# Substitutions in a minibinder against YqgE

The target is the UPF0301 protein YqgE from Escherichia coli.

Target sequence: MNLQHHFLIAMPALQDPIFRRSVVYICEHNTNGAMGIIVNKPLENLKIEGILEKLKITPEPRDESIRLDKPVMLGGPLAEDRGFILHTPPSNFASSIRISDNTVMTTSRDVLETLGTDKQPSDVLVALGYASWEKGQLEQEILDNAWLTAPADLNILFKTPIADRWREAAKLIGVDILTMPGVAGHA

Starting minibinder: DMTREEILELFRKAFEEVLAKAKAEGMTPEEALAELESRMGDVKDSPLGIMLIDLARRRFKRELQ

The predicted pose of the binder on its target:
Amino acid sequence: MNLQHHFLIAMPALQDPIFRRSVVYICEHNTNGAMGIIVNKPLENLKIEGILEKLKITPEPRDESIRLDKPVMLGGPLAEDRGFILHTPPSNFASSIRISDNTVMTTSRDVLETLGTDKQPSDVLVALGYASWEKGQLEQEILDNAWLTAPADLNILFKTPIADRWREAAKLIGVDILTMPGVAGHA
Amino acid sequence: DMTREEILELFRKAFEEVLAKAKAEGMTPEEALAELESRMGDVKDSPLGIMLIDLARRRFKRELQ
Repeated sequence: MNLQHHFLIAMPALQDPIFRRSVVYICEHNTNGAMGIIVNKPLENLKIEGILEKLKITPEPRDESIRLDKPVMLGGPLAEDRGFILHTPPSNFASSIRISDNTVMTTSRDVLETLGTDKQPSDVLVALGYASWEKGQLEQEILDNAWLTAPADLNILFKTPIADRWREAAKLIGVDILTMPGVAGHA
Repeated sequence: DMTREEILELFRKAFEEVLAKAKAEGMTPEEALAELESRMGDVKDSPLGIMLIDLARRRFKRELQ
């Protein structure tokens, strides 16, 4: 089983405070475990421009057509002080891995220096922290019906409104997750 | 410039060697993790390296107590 470039979609019964109603983009899935980024849980009052200000990065030349007031995601409970930047090509930043033909994960500062300029990747999602599964853990959680899985969709990853991503991701596999039973006795 | 596969092989070899050394010398999980990070070099800060170091931290805590 290799779920790289897939969504995990939290089943309604999953009540973990971090993962309830979450959509996770899987960046890596190998014999050691899996790594993912939650893509629908924005951090309160933190935007991309706020990260740039904290890091003293000034976009030059500024391309005013590029919005920097997009929210930063809580990517997961691990390494919450580190940035994980999902983006479209190019992939030639200092610390990048290519996840698919159209998705790259970068952890080096150099990608942040392009934001707000004409060198910025076409689509970008900035997250703080990430989610991790040990060997066999993700497979067992899927067997326990904690997650639906779907091949990732770039529009959901980068463009679909954040509040809609959970429902829209489930629709990729023909499921309307909002109509699933949420309480005992649903008929 | 290492490929994903080269990083995974570096980690596999380094982890097994450090775990064996740590058991033989009575190293703490923290000492073992520092040794592993040293062997991984700059790769430890890549997305894959960050994941692998975190997984190793958990395994060292379980296996070196």

All structures and effects on binding described here come from computation, not from experiment.

## Round 1: S46T/D54R

What does S46T/D54R do, in a loop and helix 3 of the binder?

Result: Predicted binding is far weaker than for the starting design, which remains the running best. Binder Ser46 only grazes target Ser95 and Thr107, as Asp54 does target Leu78, Tyr130 and Ser132. The variant cannot be placed reliably, and such faint contacts do not explain why.

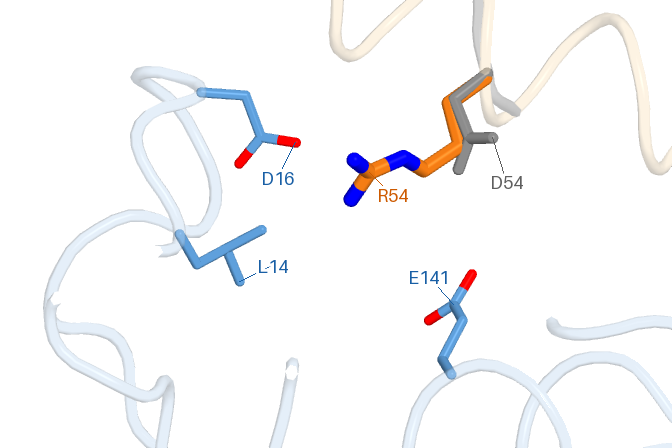
D54R with target Leu14, Asp16 and Glu141, the earlier binder overlaid on the new pose; close-ups show old side chains gray, new ones orange and target residues blue. Here and below, any dashes link polar atoms that lie close in one sampled model; the text goes by what most predictions agree on, which may be fewer bonds.

## Round 2: K44A

What happens when K44A trims a loop lysine of the binder?

Result: The substitution is predicted to impair binding and is dropped. Neither lysine nor alanine keeps hold of the target, but neighbouring binder Asp45 loses its salt bridge to target Arg82. The effect may therefore be indirect, through the shape of the loop.

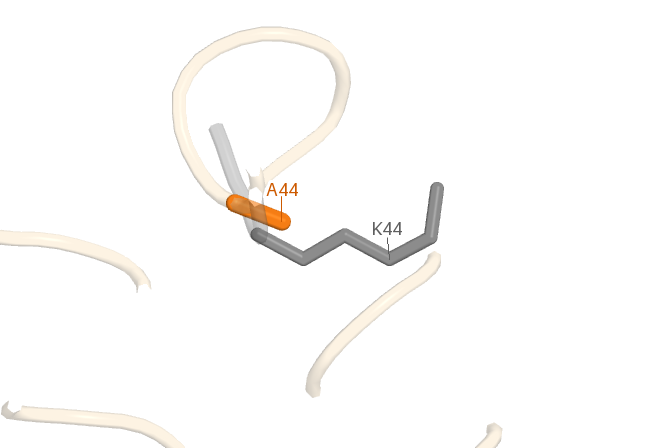
K44A, with no target residue near enough to draw.

## Round 3: R4Y/L48T/M51L

How does the binder fare with R4Y/L48T/M51L, spanning helices 1 and 3?

Result: It is predicted to bind much worse. In the running best, all three residues touch target Glu28, Arg4 with a salt bridge, and Met51 also lies against target Gly33, Ala34 and Met35. No dependable pose emerges afterwards. Lost charge and shorter side chains could both contribute.

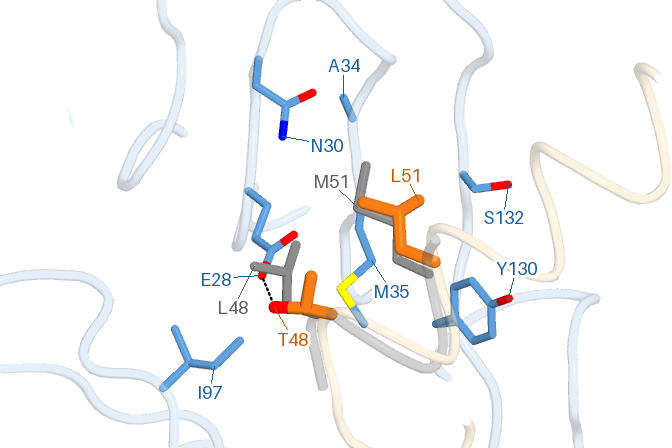
M51L and L48T among target Glu28, Ala34, Met35 and Ile97.

## Round 4: M51Y/R62Y

What comes of placing two tyrosines on binder helix 3 with M51Y/R62Y?

Result: Predicted binding is about the same, so the pair is not kept. Binder Tyr51 gives up methionine's contacts with target Glu28 and Gly33, but reaches target Ser132 and hydrogen-bonds to the Ala34 backbone. Binder Tyr62 forfeits arginine's salt bridge to target Glu134. Gains and losses may cancel.

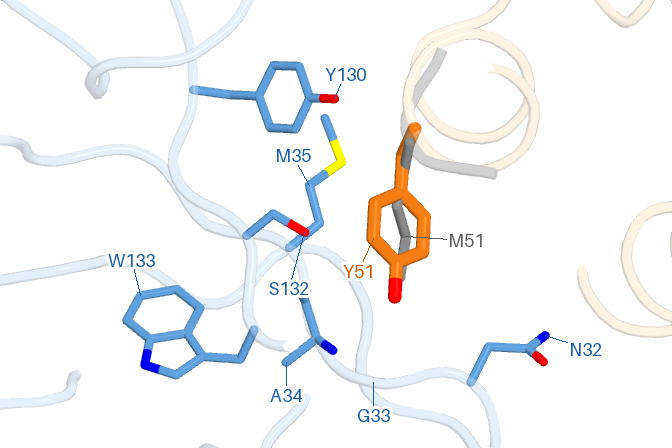
M51Y beside target Gly33, Ala34, Met35 and Ser132.

## Round 5: D54I

Does it matter if D54I makes an acidic position on binder helix 3 hydrophobic?

Result: This single substitution is predicted to impair binding severely. Binder Asp54 only brushes target Leu78, Tyr130 and Ser132, yet with isoleucine the binder's placement becomes uncertain. The contacts offer no explanation, though the negative charge may matter.

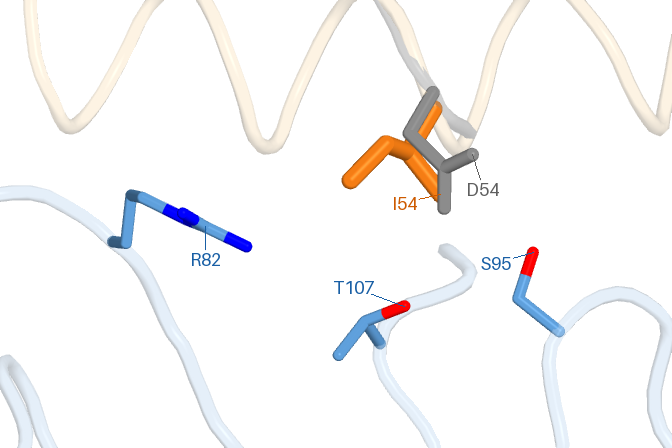
D54I with target Arg82, Ser95 and Thr107, the earlier binder overlaid on the new pose.

## Round 6: D45H/I50D/D54F

What follows from D45H/I50D/D54F, in the binder's loop and helix 3?

Result: Predicted binding is far weaker, with no trustworthy pose. Beforehand, binder Asp45 pairs with target Arg82 and has a backbone hydrogen bond with target Thr107, while Ile50 rests on target Arg82, Phe84, Thr107 and Tyr130. Aspartate probably suits that partly aromatic patch poorly, but Asp54 is also replaced, so the cause is unresolved.

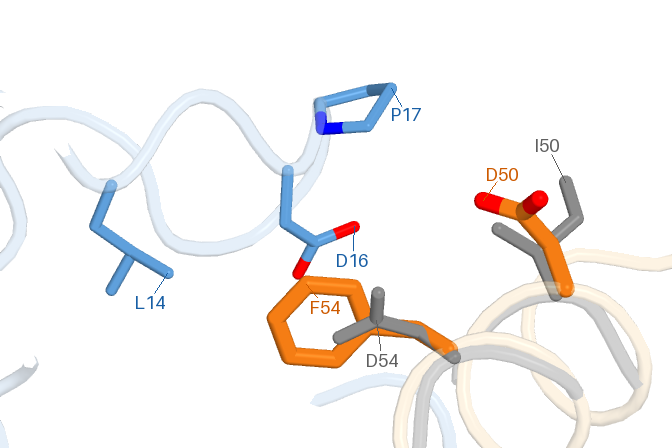
I50D and D54F with target Leu14, Asp16 and Pro17, the earlier binder overlaid on the new pose.

## Round 7: E16R/S46E/M51F

How does E16R/S46E/M51F, across helix 1, the loop and helix 3, affect the binder?

Result: The design is predicted to bind better and becomes the running best. Binder Phe51 keeps methionine's contacts with target Glu28, Gly33, Ala34 and Met35 and adds Ser132, to which binder Arg58 now hydrogen-bonds. Binder Glu46 settles against target Ser95, while position 16 still has no lasting contact. A flat ring plausibly suits these target strands, although no substitution is tested alone.

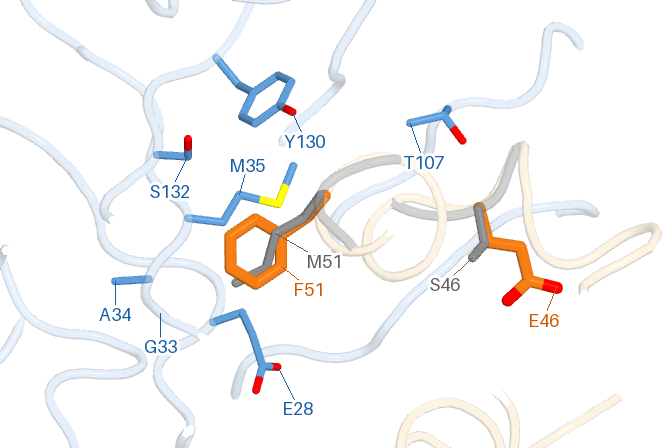
M51F and S46E with target Glu28, Met35, Thr107 and Ser132.

## Round 8: L8I

What if L8I moves a side-chain branch closer to the backbone of binder helix 1?

Result: Predicted binding is weaker, and the running best is unchanged. Binder Leu8 skims target Asn30 and Asn32, whereas Ile8 sits against Asn30. Elsewhere, binder Arg4 gains contacts, but Ile50 loses its packing with target Tyr130, as does Arg58 with target Glu134. These mixed shifts give no clear cause.

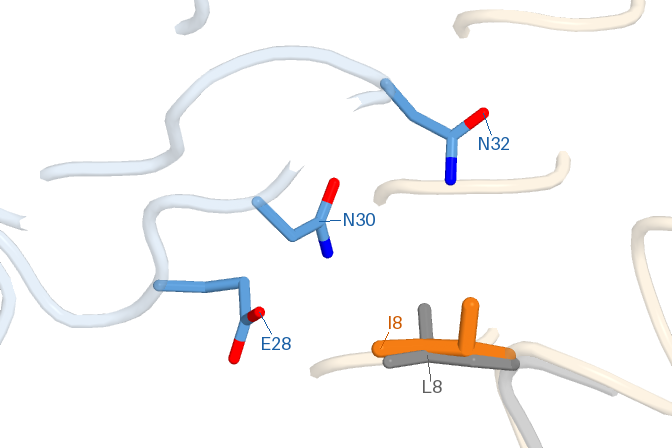
L8I near target Glu28, Asn30 and Asn32.

## Round 9: F51W

What does a larger ring on binder helix 3, F51W, bring?

Result: It is predicted to improve binding and is carried forward. Binder Trp51 retains phenylalanine's contacts and extends to target Asn30, Asn32 and Tyr130. It also hydrogen-bonds to target Ser132 and the Ala34 backbone. Tryptophan offers a broader face and a ring NH, which likely suit a site that mixes packing surface with polar groups.

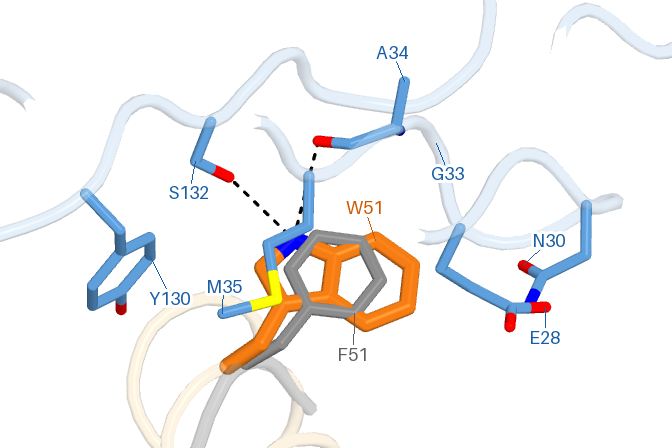
F51W among target Asn30, Ala34, Met35, Tyr130 and Ser132.

## Round 10: P47S

How does the binder respond to P47S at the start of helix 3?

Result: Predicted binding is essentially unchanged, and proline stays. Binder Pro47 lies against target Ser95, Ile97, Met105 and Thr107. Serine keeps the Ile97 contact and makes a backbone hydrogen bond with Thr107, while binder Asp45 loses its own. New contacts elsewhere, including binder Ile7 with target Ile97, may offset the lost packing.

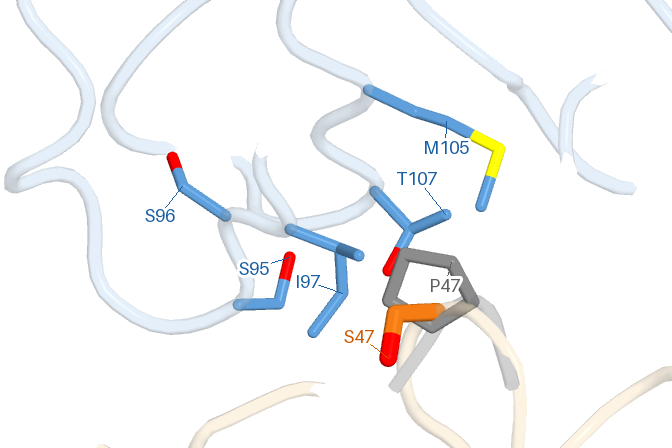
P47S beside target Ser95, Ile97, Met105 and Thr107.

## Round 11: E46S/P47L/L48F

What about E46S/P47L/L48F, where the binder's loop enters helix 3?

Result: This variant is predicted to bind far worse. In the running best, binder Glu46 meets target Ser95, Pro47 covers the patch around target Met105, and Leu48 touches target Glu28 and Ile97. Bulkier residues at 47 and 48 may crowd this junction, but there is no reliable structure to confirm it.

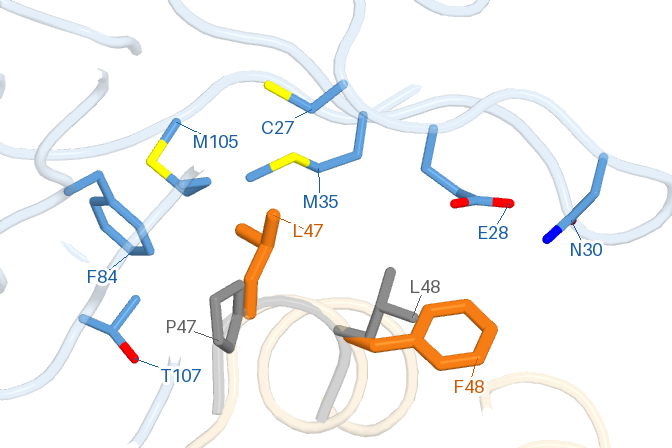
P47L and L48F with target Glu28, Met35, Phe84 and Met105.

## Round 12: D45H/L48A/W51H

Where do two histidines and an alanine, D45H/L48A/W51H, leave the binder?

Result: Together they are predicted to impair binding greatly, leaving its position uncertain. They remove the Asp45 charge that pairs with target Arg82, the Leu48 bulk against target Glu28 and Ile97, and the broad Trp51 ring over target Ala34 and Met35. Any of these losses could contribute.

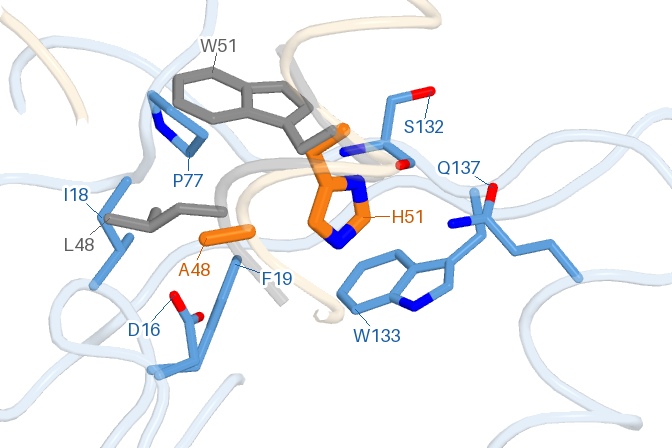
W51H and L48A with target Ile18, Phe19 and Trp133, the earlier binder overlaid on the new pose.

## Round 13: L8I/E46N

What happens when L8I/E46N alters binder helix 1 and the loop together?

Result: Predicted binding is stronger, and both substitutions join the running best. Binder Asn46 trades glutamate's contact with target Ser95 for a hydrogen bond to the backbone of target Ser96, and binder Pro47 gains target Thr106. Ile8, like leucine, only grazes target Glu28, Asn30 and Asn32. Since L8I alone fares worse in round 8, the short amide seems the likelier contributor, though that comparison involves a different background.

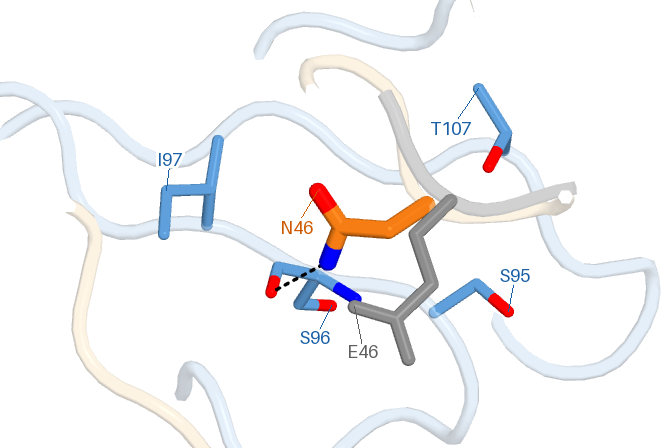
E46N next to target Ser95, Ser96, Ile97 and Thr107.

## Round 14: I50E

What is the effect of adding a charge to binder helix 3 with I50E?

Result: The design is predicted to bind worse, so isoleucine stays. Binder Glu50 forms a salt bridge with target Arg82 but gives up isoleucine's packing against target Arg82, Phe84 and Thr107. Binder Asp45 also loses its backbone hydrogen bond with Thr107. Nonpolar coverage appears to be worth more here than an ion pair.

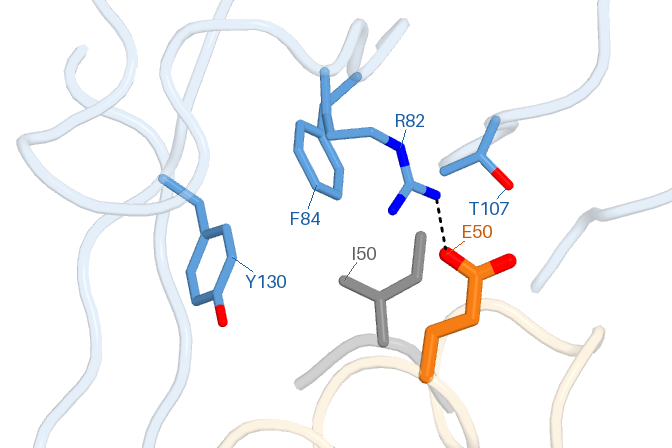
I50E among target Arg82, Phe84, Thr107 and Tyr130.

## Round 15: P47M/L48N

How does P47M/L48N play out in the first turn of binder helix 3?

Result: Predicted binding is much weaker, and no convincing pose is found. Previously, binder Pro47 nestles against target Ile97, Met105, Thr106 and Thr107, and Leu48 against target Glu28 and Ile97. Methionine may be too long or asparagine too polar, and the pair cannot separate these ideas.

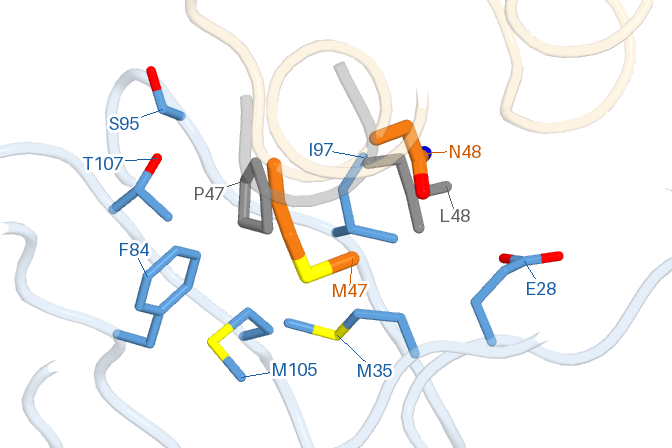
P47M and L48N with target Glu28, Ile97, Met105 and Thr107.

## Round 16: R58M

What does R58M, further along binder helix 3, do?

Result: It is predicted to impair binding sharply and is not kept. Binder Arg58 forms a salt bridge with target Glu134, which neutral methionine cannot make, and the variant has no well-defined placement. This suggests the charge pair helps anchor the helix.

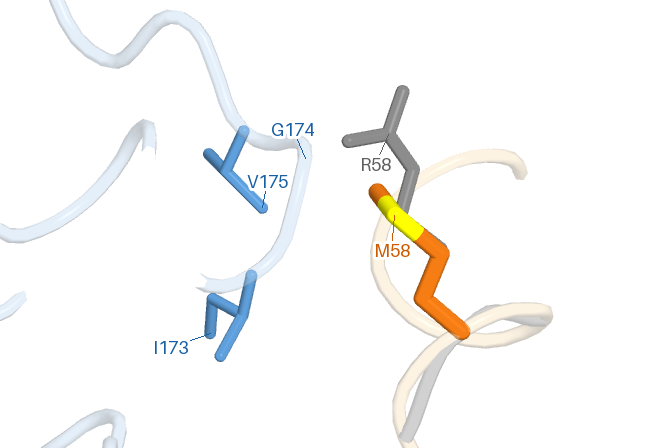
R58M with target Ile173, Gly174 and Val175, the earlier binder overlaid on the new pose.

## What does YqgE want from a binder?

The best design overall comes from round 13. It carries L8I/E16R/S46N/M51W relative to the start and is predicted to bind far better.

Final sequence: DMTREEIIELFRKAFREVLAKAKAEGMTPEEALAELESRMGDVKDNPLGIWLIDLARRRFKRELQ

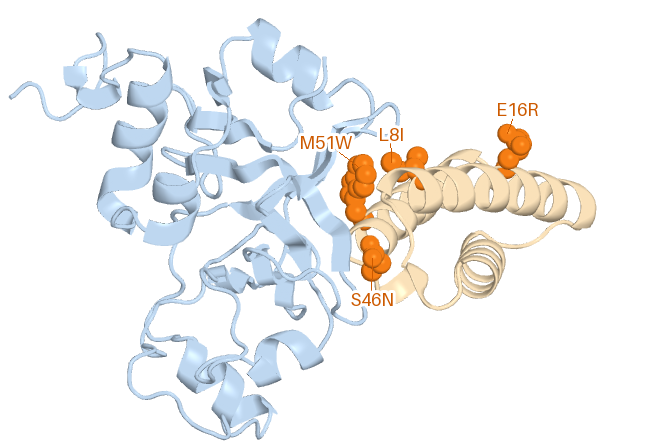
The whole final complex, with the target pale blue, the binder pale orange and side chains that differ from the start as orange spheres.

The predictions favor an interface carried by binder helix 3 and the loop before it. At position 51 they favor a large aromatic side chain, ideally tryptophan, which spreads over the target strands around Ala34 and adds hydrogen bonds. Nonpolar binder residues surround it: Ile50 against target Phe84, Leu48 against target Ile97, and Leu52 and Leu55, both untested, against target Asn32. Position 47 appears to suit a compact residue, proline or serine, and position 46 an asparagine that reaches the target backbone.

Charge pairs flank this core, with binder Arg4 meeting target Glu28 and binder Arg58 and Arg62 meeting target Glu134. The evidence is clearest for Arg58, whereas Arg62 can be replaced alongside M51Y with little net change.

The predictions argue against an acid at binder position 50 and against neutralizing Arg58. Variants that replace Leu48 or enlarge position 47 all fare badly, though always with other substitutions present. Asp54 and Lys44 are also best retained: they make little or no contact with the target, yet every replacement tried is predicted to weaken binding.